Biochemist: The target is a bacterial methyltransferase, and the site poses a mixed chemical problem: exposed hydrophobic side chains on a helix lie beside loops rich in aspartate. A binder has to cover the greasy part while accommodating charged groups that are content in water.

The target sequence is: MSSRARIYDAVRGIPRGRVSTYGRVAASVGMPGHARQVGYALAALDGDSDVPWHRVVNARGEVSARSGDRTAEGLQRALLESEGVRFDARGRIDLERYLAS

The starting minibinder, 92 residues long, is: MSERKIRIREWLERVRRRAQRSNDPRRRRNFAKYLSQLVNYLLEEYADKGSPDARQLEEMLRIFRRGARKSSGMSKEELEELLDELEEILDQ

Backbone model:
């Protein structure tokens, strides 16, 4: 029943080729306004987790490394691109097109 | 090589170049962490469970996870060999 477990379950529900945002995930688990807590929960994942953390982006549709590491940002983008998500020239995802319902 | 794997392949090549340029074992430890995330993704999203490729990816996952936890990181040679194996899987 932990908030972290609810966050992970919500993220598991994001389909391949779709994204959500930290704020939308927080709202979906009864924690509106707690986008930062979602970021902390995803940063705590082990490397072998089945939670699709790469499908959560910021409110501008940008990938953001939880550690500020551009290698991690590049991985997230590559995984999303492999699922058919397109980035524009500024590195943003069109959220109207790719947000999970 | 499928179109969807091209971006993963490009990211992997950037990791290889950065690893070749660095003598810092902490950087190799961080690469092992991100490579374990990639291998786990490939297992979950693309590999047929029980296939030879899935078993190879499972072994690579264990090695990368160990390399991510060691304070000295993986050796440069071990990392290069695993990158070669991973590229072969992506190229199939």
């Amino acid at each position: 029943m932990s908030s972290r477990a609810r966050i992970y379950d919500a993220v598991r529900g994001i389909p391949r080729g779709r994204v959500s945002t930290y704020g939308r995930v927080a709202a979906s688990v009864g924690m509106p306004g707690h986008a930062r807590q979602v970021g902390y929960a995803l940063a705590a994942l082990d490397g072998d987790s089945d939670v699709p953390w790469h499908r959560v982006v910021n409110a501008r549709g940008e990938v953001s490394a939880r550690s500020g590491d551009r290698t991690a940002e590049g991985l997230q983008r590559a995984l999303l691109e492999s699922e058919g998500v397109r980035f524009d020239a500024r590195g943003r995802i069109d959220l109207e097109r790719y947000l999970a319902s | 090589m499928s179109e969807r794997k091209i971006r993963i392949r490009e990211w992997l090549e950037r990791v290889r170049r950065r690893a070749q340029r660095s003598n810092d074992p902490r950087r190799r430890r961080n690469f092992a962490k991100y490579l374990s995330q990639l291998v786990n993704y490939l297992l979950e999203e693309y590999a047929d469970k029980g296939s030879p490729d899935a078993r190879q990816l499972e072994e690579m996952l264990r090695i990368f996870r160990r390399g991510a936890r060691k304070s000295s990181g993986m050796s440069k040679e071990e990392l290069e060999e695993l990158l070669d194996e991973l590229e072969e899987i992506l190229d199939q």

How do they meet?

Structural biologist: All structures and outcomes here are computed, not measured, with each effect judged by comparing predicted interfaces. Binder helices 1 and 2 lie against the target stretch from D69 to E83. Helix 2 also reaches target R16, W53, H54 and R55 and, along with helix 3, the acidic loop around target D48. Each step mutates the incumbent, meaning the best design so far.

Biochemist: What does Y41L do in the binder?

Structural biologist: It is predicted to impair binding greatly. On helix 2, Y41 rests against target H54, L79 and E83 and hydrogen-bonds to S82 and E83. Leucine keeps only the H54 contact, presumably because it lacks both the reach and the hydroxyl.

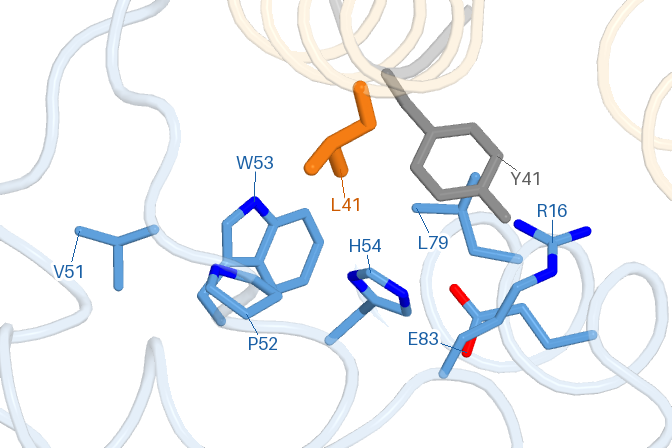
Y41L near target H54, L79 and E83, with the old side chain gray, the new one orange and target residues blue. In every panel, a dashed line is a polar contact in that particular model; the discussion ignores those that don't recur across predictions.

Biochemist: And W11Y, on helix 1?

Structural biologist: Predicted binding is weaker. W11 covers target T71, G74 and L75 and hydrogen-bonds to the T71 backbone. Tyrosine covers that patch and adds target A78, but the bond disappears, and binder I8 loses touch with target A78 and L79.

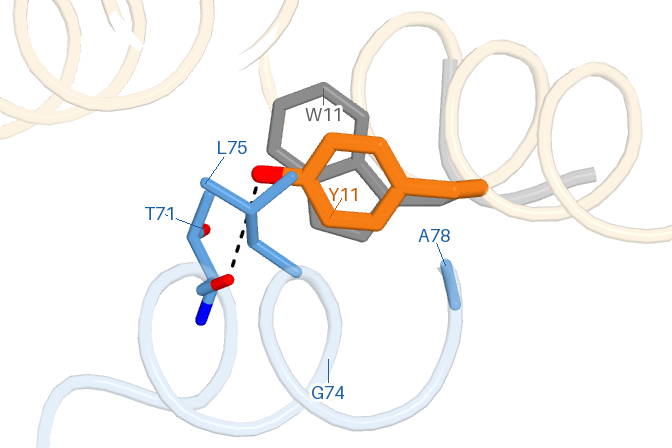
W11Y beside target T71, G74, L75 and A78.

Biochemist: What about I8V together with L38V?

Structural biologist: The pair badly underperforms in silico. I8 on helix 1 sits against target A78, L79 and S82, whereas V8 makes no lasting contact. On helix 2, V38 still meets target L75, as the leucine does. Lost reach at position 8 is a plausible cause, but neither mutation is tested alone.

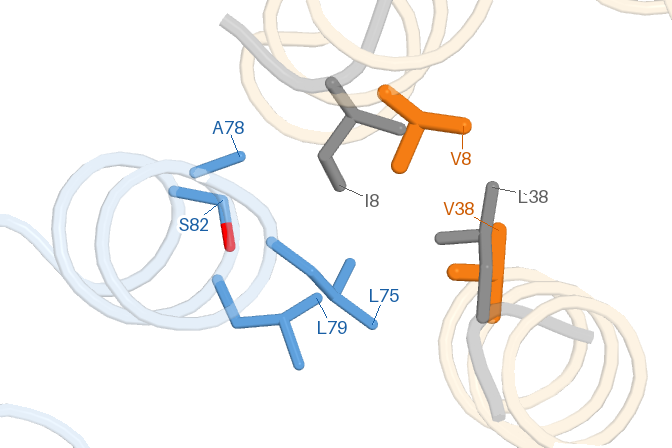
I8V and L38V with target L75, A78, L79 and S82.

Biochemist: How does N40D fare on helix 2?

Structural biologist: Predicted binding is essentially unchanged, so N40 stays. Asparagine hydrogen-bonds to the backbone of target D48 and S49. Aspartate keeps the S49 bond and lies against target G47 and D48, which apparently suffices.

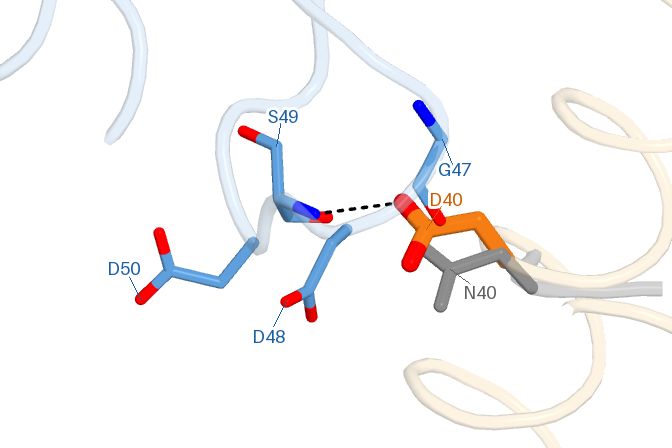
N40D at the target loop from G47 to D50.

Biochemist: Suppose F31A and E45N come together.

Structural biologist: That gives a poorer predicted binder. Both are on helix 2. Alanine gives up the ring's contact with target T71, while asparagine trades salt bridges to target R16 and R55 for a hydrogen bond to R16. Either loss could matter.

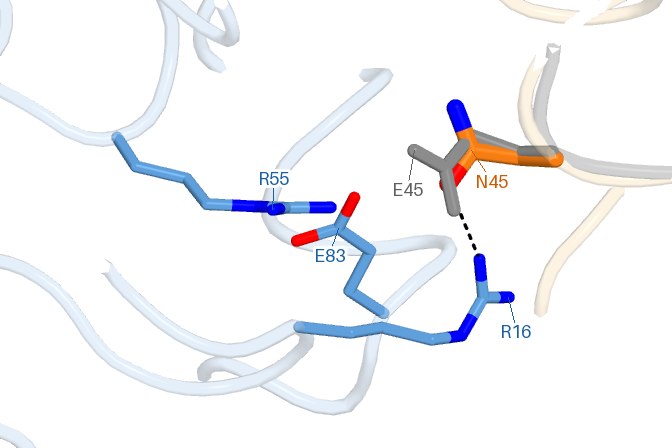
E45N with target R16, R55 and E83.

Biochemist: What happens with V15P?

Structural biologist: Predicted binding is far weaker. V15 only grazes target T71, yet the proline variant cannot be placed reliably on the target. Proline lacks a backbone NH, so it may disrupt the middle of helix 1.

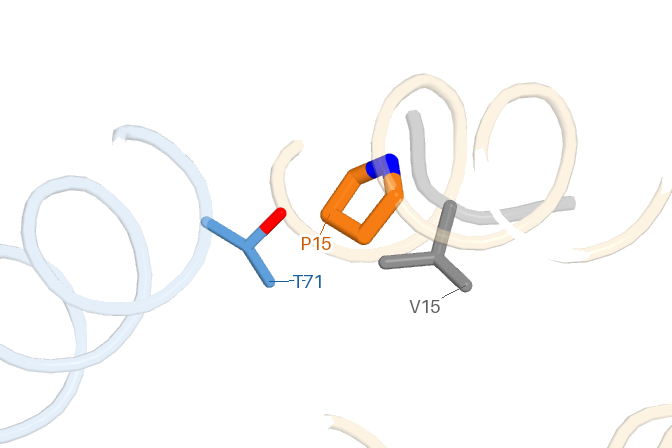
V15P near target T71.

Biochemist: Back at position 41, what about Y41I?

Structural biologist: It is a much poorer predicted binder. Isoleucine touches target H54 and L79 but forfeits the hydrogen bonds to S82 and E83. Taken with leucine, this suggests that hydrophobic contact alone cannot replace tyrosine here.

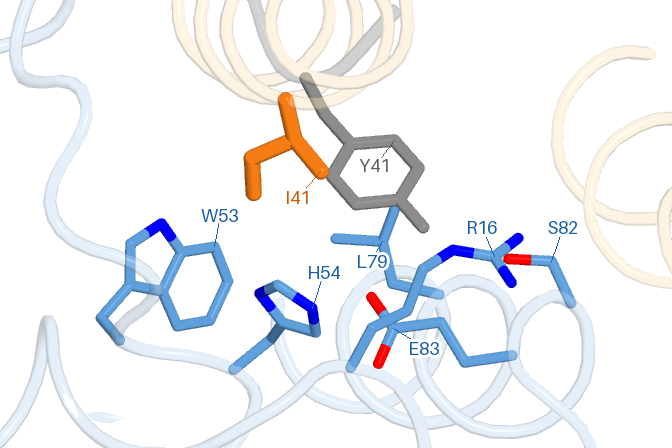
Y41I among target H54, L79, S82 and E83.

Biochemist: And R18M?

Structural biologist: That mutation is predicted to impair binding severely. R18 on helix 1 hydrogen-bonds to target T71, which methionine merely brushes. Methionine is long and flexible too, so the missing polar, charged tip is the likely cause.

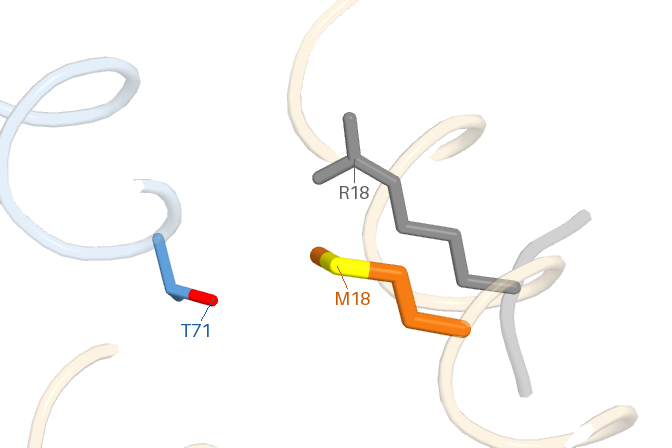
R18M beside target T71.

Biochemist: What does F31Y do?

Structural biologist: It performs about like the incumbent in silico and is not kept. Either ring leans on target T71, and the added hydroxyl finds no bonding partner on the target.

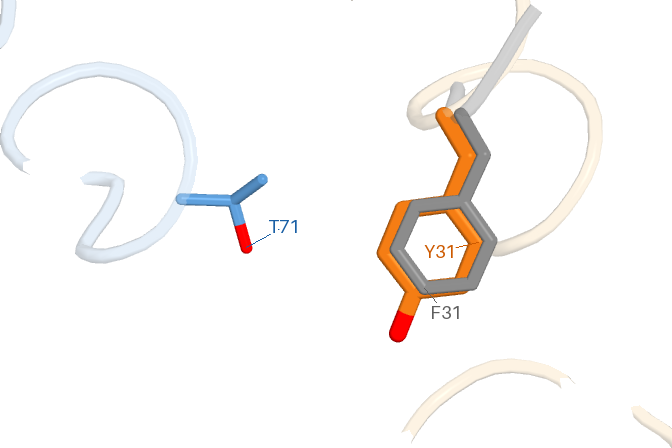
F31Y next to target T71.

Biochemist: How about W11F?

Structural biologist: It underperforms in silico. Phenylalanine still covers target T71, G74 and L75, but the T71 backbone bond goes, and binder I8 again parts from target A78 and L79. Both smaller rings point to a role for the indole's shape and NH.

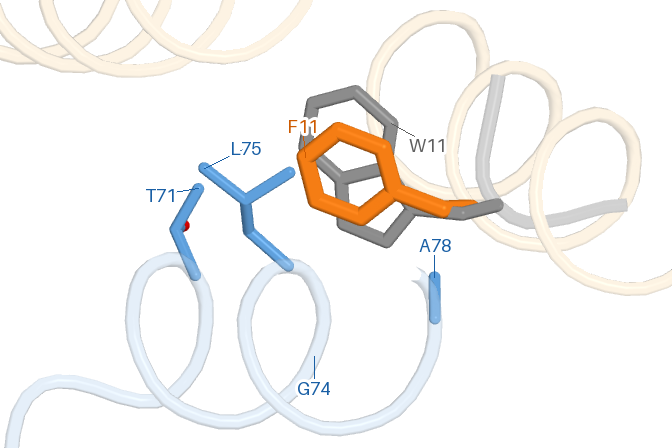
W11F with target T71, G74, L75 and A78.

Biochemist: What comes of E44D, on helix 2?

Structural biologist: Predicted binding hardly moves, and E44 stays. Both acids only skim target D50, so shortening the side chain alters neither the charge nor any substantial contact.

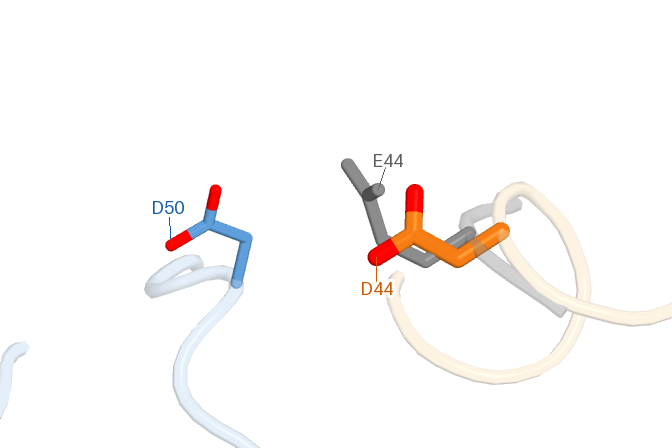
E44D near target D50.

Biochemist: And R4I, early in helix 1?

Structural biologist: It is a far poorer predicted binder. R4 lies against target S82, but with isoleucine the complex has no dependable arrangement. That modest original contact does not explain so large an effect.

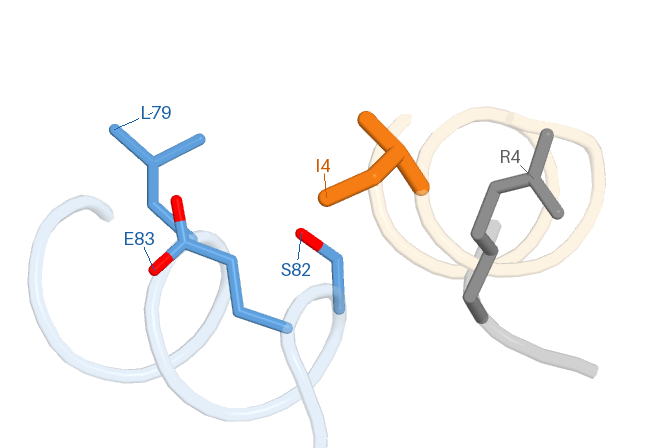
R4I, laid onto the earlier design's pose, near target L79, S82 and E83.

Biochemist: What does E44R do?

Structural biologist: It is predicted to improve binding, and this variant replaces the starting design as the incumbent. Where glutamate scarcely reaches target D50, arginine settles against it and hydrogen-bonds to the backbone of target D48. A positive side chain probably suits this acidic loop better than a negative one.

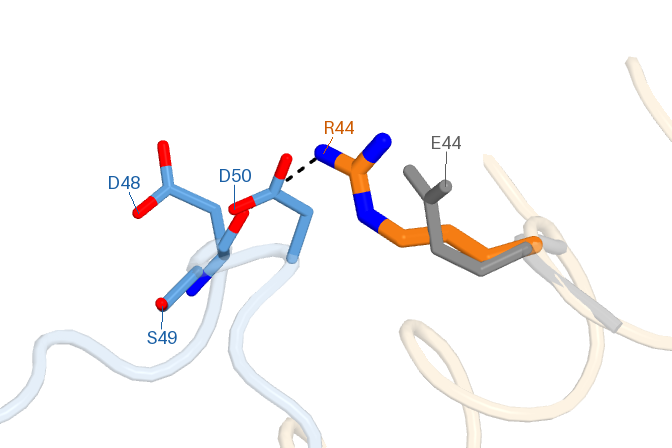
E44R beside target D48, S49 and D50.

Biochemist: With R44 in place, what about R4S?

Structural biologist: Predicted binding stays level, so R4 remains. Serine keeps the contact with target S82 and removes a positive charge near target R16. Given the isoleucine result, the position may need polarity more than arginine itself.

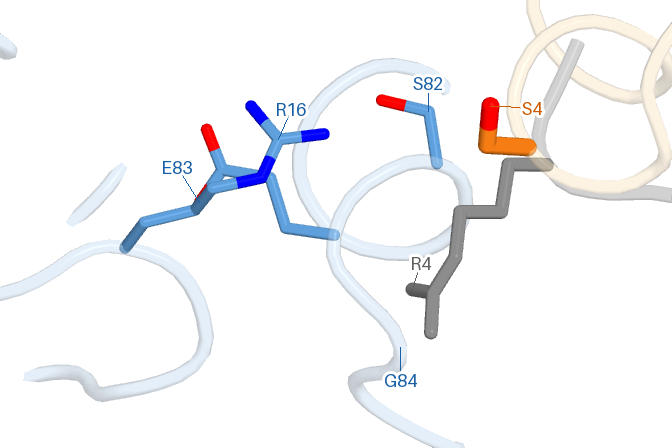
R4S with target R16, S82 and E83.

Biochemist: And R4K combined with R7P?

Structural biologist: The pair outperforms the incumbent in silico, and both mutations are carried forward. K4 touches target S82 without arginine's close approach to target R16. P7 retains contact with target A78 and E81 but loses the E81 salt bridge. Proline may be easier to accommodate near the start of a helix, but the contacts do not clearly explain the gain, and neither mutation can take sole credit.

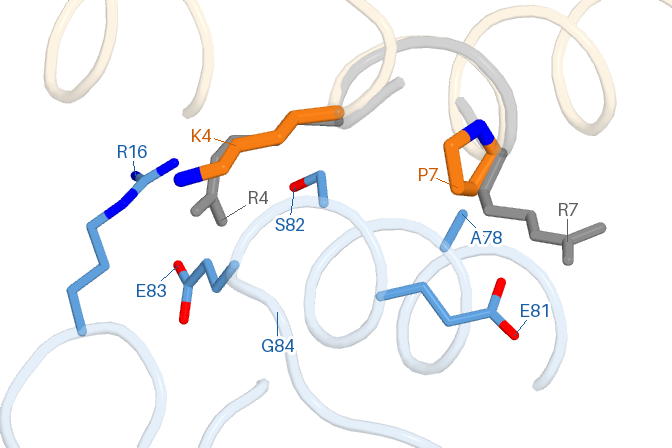
R4K and R7P near target R16, A78, E81 and S82.

Biochemist: The next step pairs Y34L with R44Y. What happens?

Structural biologist: Predicted binding is much weaker, with no trustworthy placement of the binder. In the incumbent, Y34 on helix 2 hydrogen-bonds to target D69 and lies over T71 and A72, while binder R44 meets target D50. Two separate patches change at once, so the blame cannot be divided.

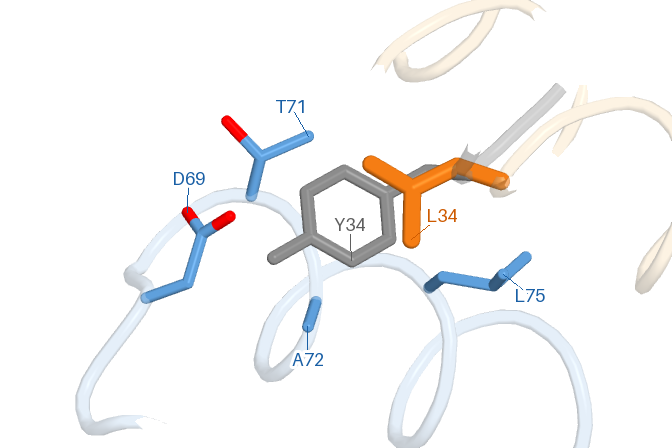
Y34L with target D69, T71, A72 and L75.

Biochemist: How does W11T fare?

Structural biologist: It underperforms by a wide margin in silico. Threonine loses the bond to the target T71 backbone and makes only glancing contact with target L75 and A78. The aromatic replacements cost less, which suggests that broad surface coverage matters in its own right.

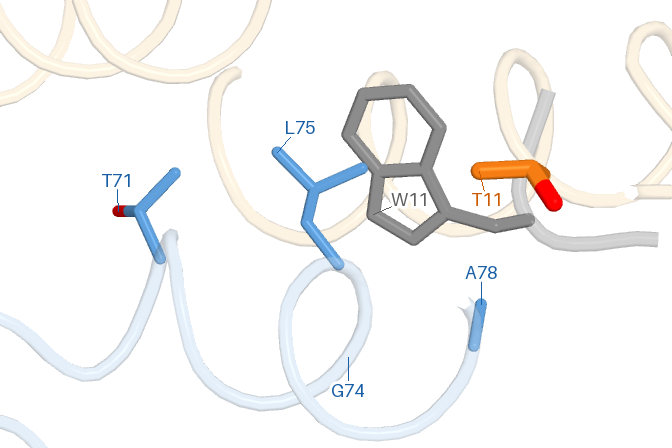
W11T near target T71, G74, L75 and A78.

Biochemist: And R44Q?

Structural biologist: It is an equally good predicted binder, or nearly so, and R44 stays. Glutamine rests on target D50 much as arginine does. Since a neutral residue serves, the earlier gain may owe more to removing a negative charge than to adding a positive one.

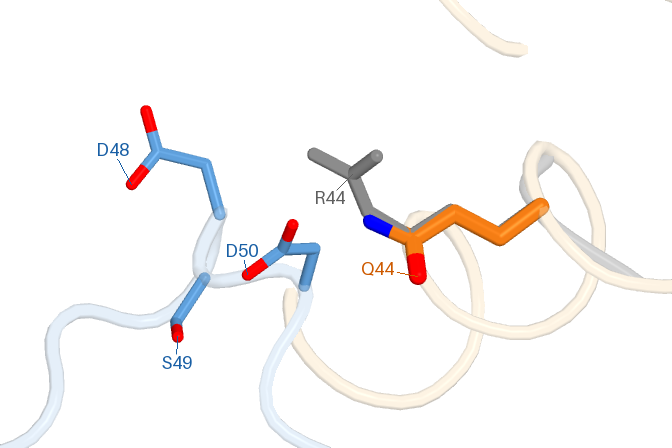
R44Q beside target D48, S49 and D50.

Biochemist: What about Q37K, on helix 2?

Structural biologist: Predicted binding is stronger, making this the incumbent. Lysine keeps glutamine's contact with target W53 and adds a hydrogen bond to the backbone of target L45, plausibly because its long chain carries a donor past the ring. Other contacts shift and may contribute: binder R65 gains a salt bridge to target D46, binder N30 bonds to target D69, and binder Y34 leaves D69 for target L75.

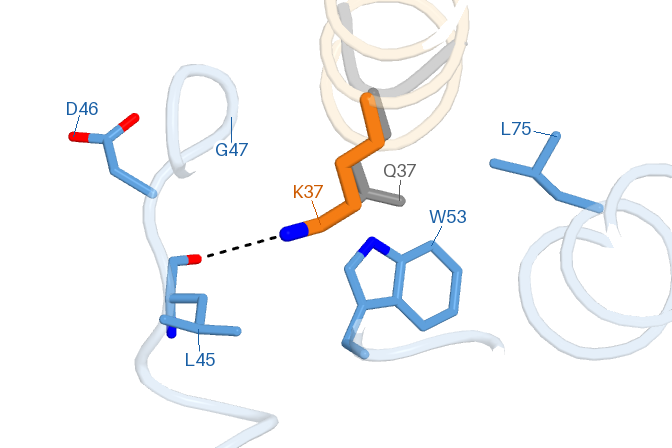
Q37K among target L45, D46, G47 and W53.

Biochemist: Which design is best overall?

Structural biologist: The one carrying R4K, R7P, Q37K and E44R. It is a far better predicted binder than the starting design, and its interface is modelled with confidence.

Its sequence is: MSEKKIPIREWLERVRRRAQRSNDPRRRRNFAKYLSKLVNYLLREYADKGSPDARQLEEMLRIFRRGARKSSGMSKEELEELLDELEEILDQ

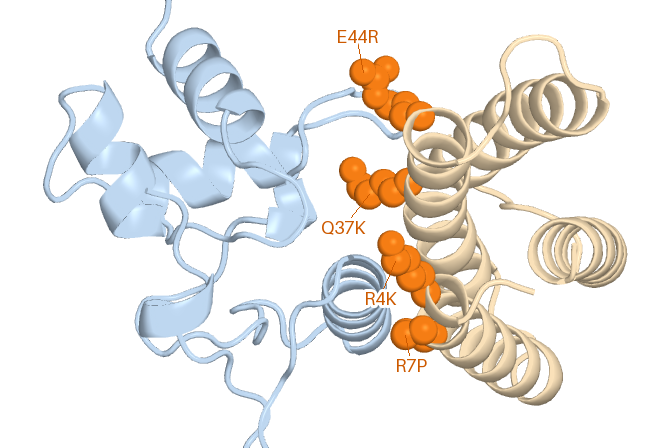
The final complex, with the target pale blue, the binder pale orange and side chains that differ from the start as orange spheres.

Biochemist: So what does this target want from a binder?

Structural biologist: The predictions favor large aromatics that also make hydrogen bonds: tryptophan at binder position 11, over target T71 to L75, and tyrosine at 41, reaching target S82 and E83. They favor arginine at 18 for target T71, and either phenylalanine or tyrosine at 31. Binder I8, Y34 and L38 along the target helix, and E45 facing target R16 and R55, look worth keeping, though that evidence comes from paired mutations.

Toward the acidic loop, the predictions prefer long hydrogen-bond donors: lysine at binder position 37, and arginine or glutamine at 44. They argue against an acid at 44, smaller residues at 11, aliphatic replacements at 41, methionine at 18 and isoleucine at 4, where polar residues serve. Proline depends on its place in helix 1: it is accepted at 7 alongside K4, but strongly disfavored at 15.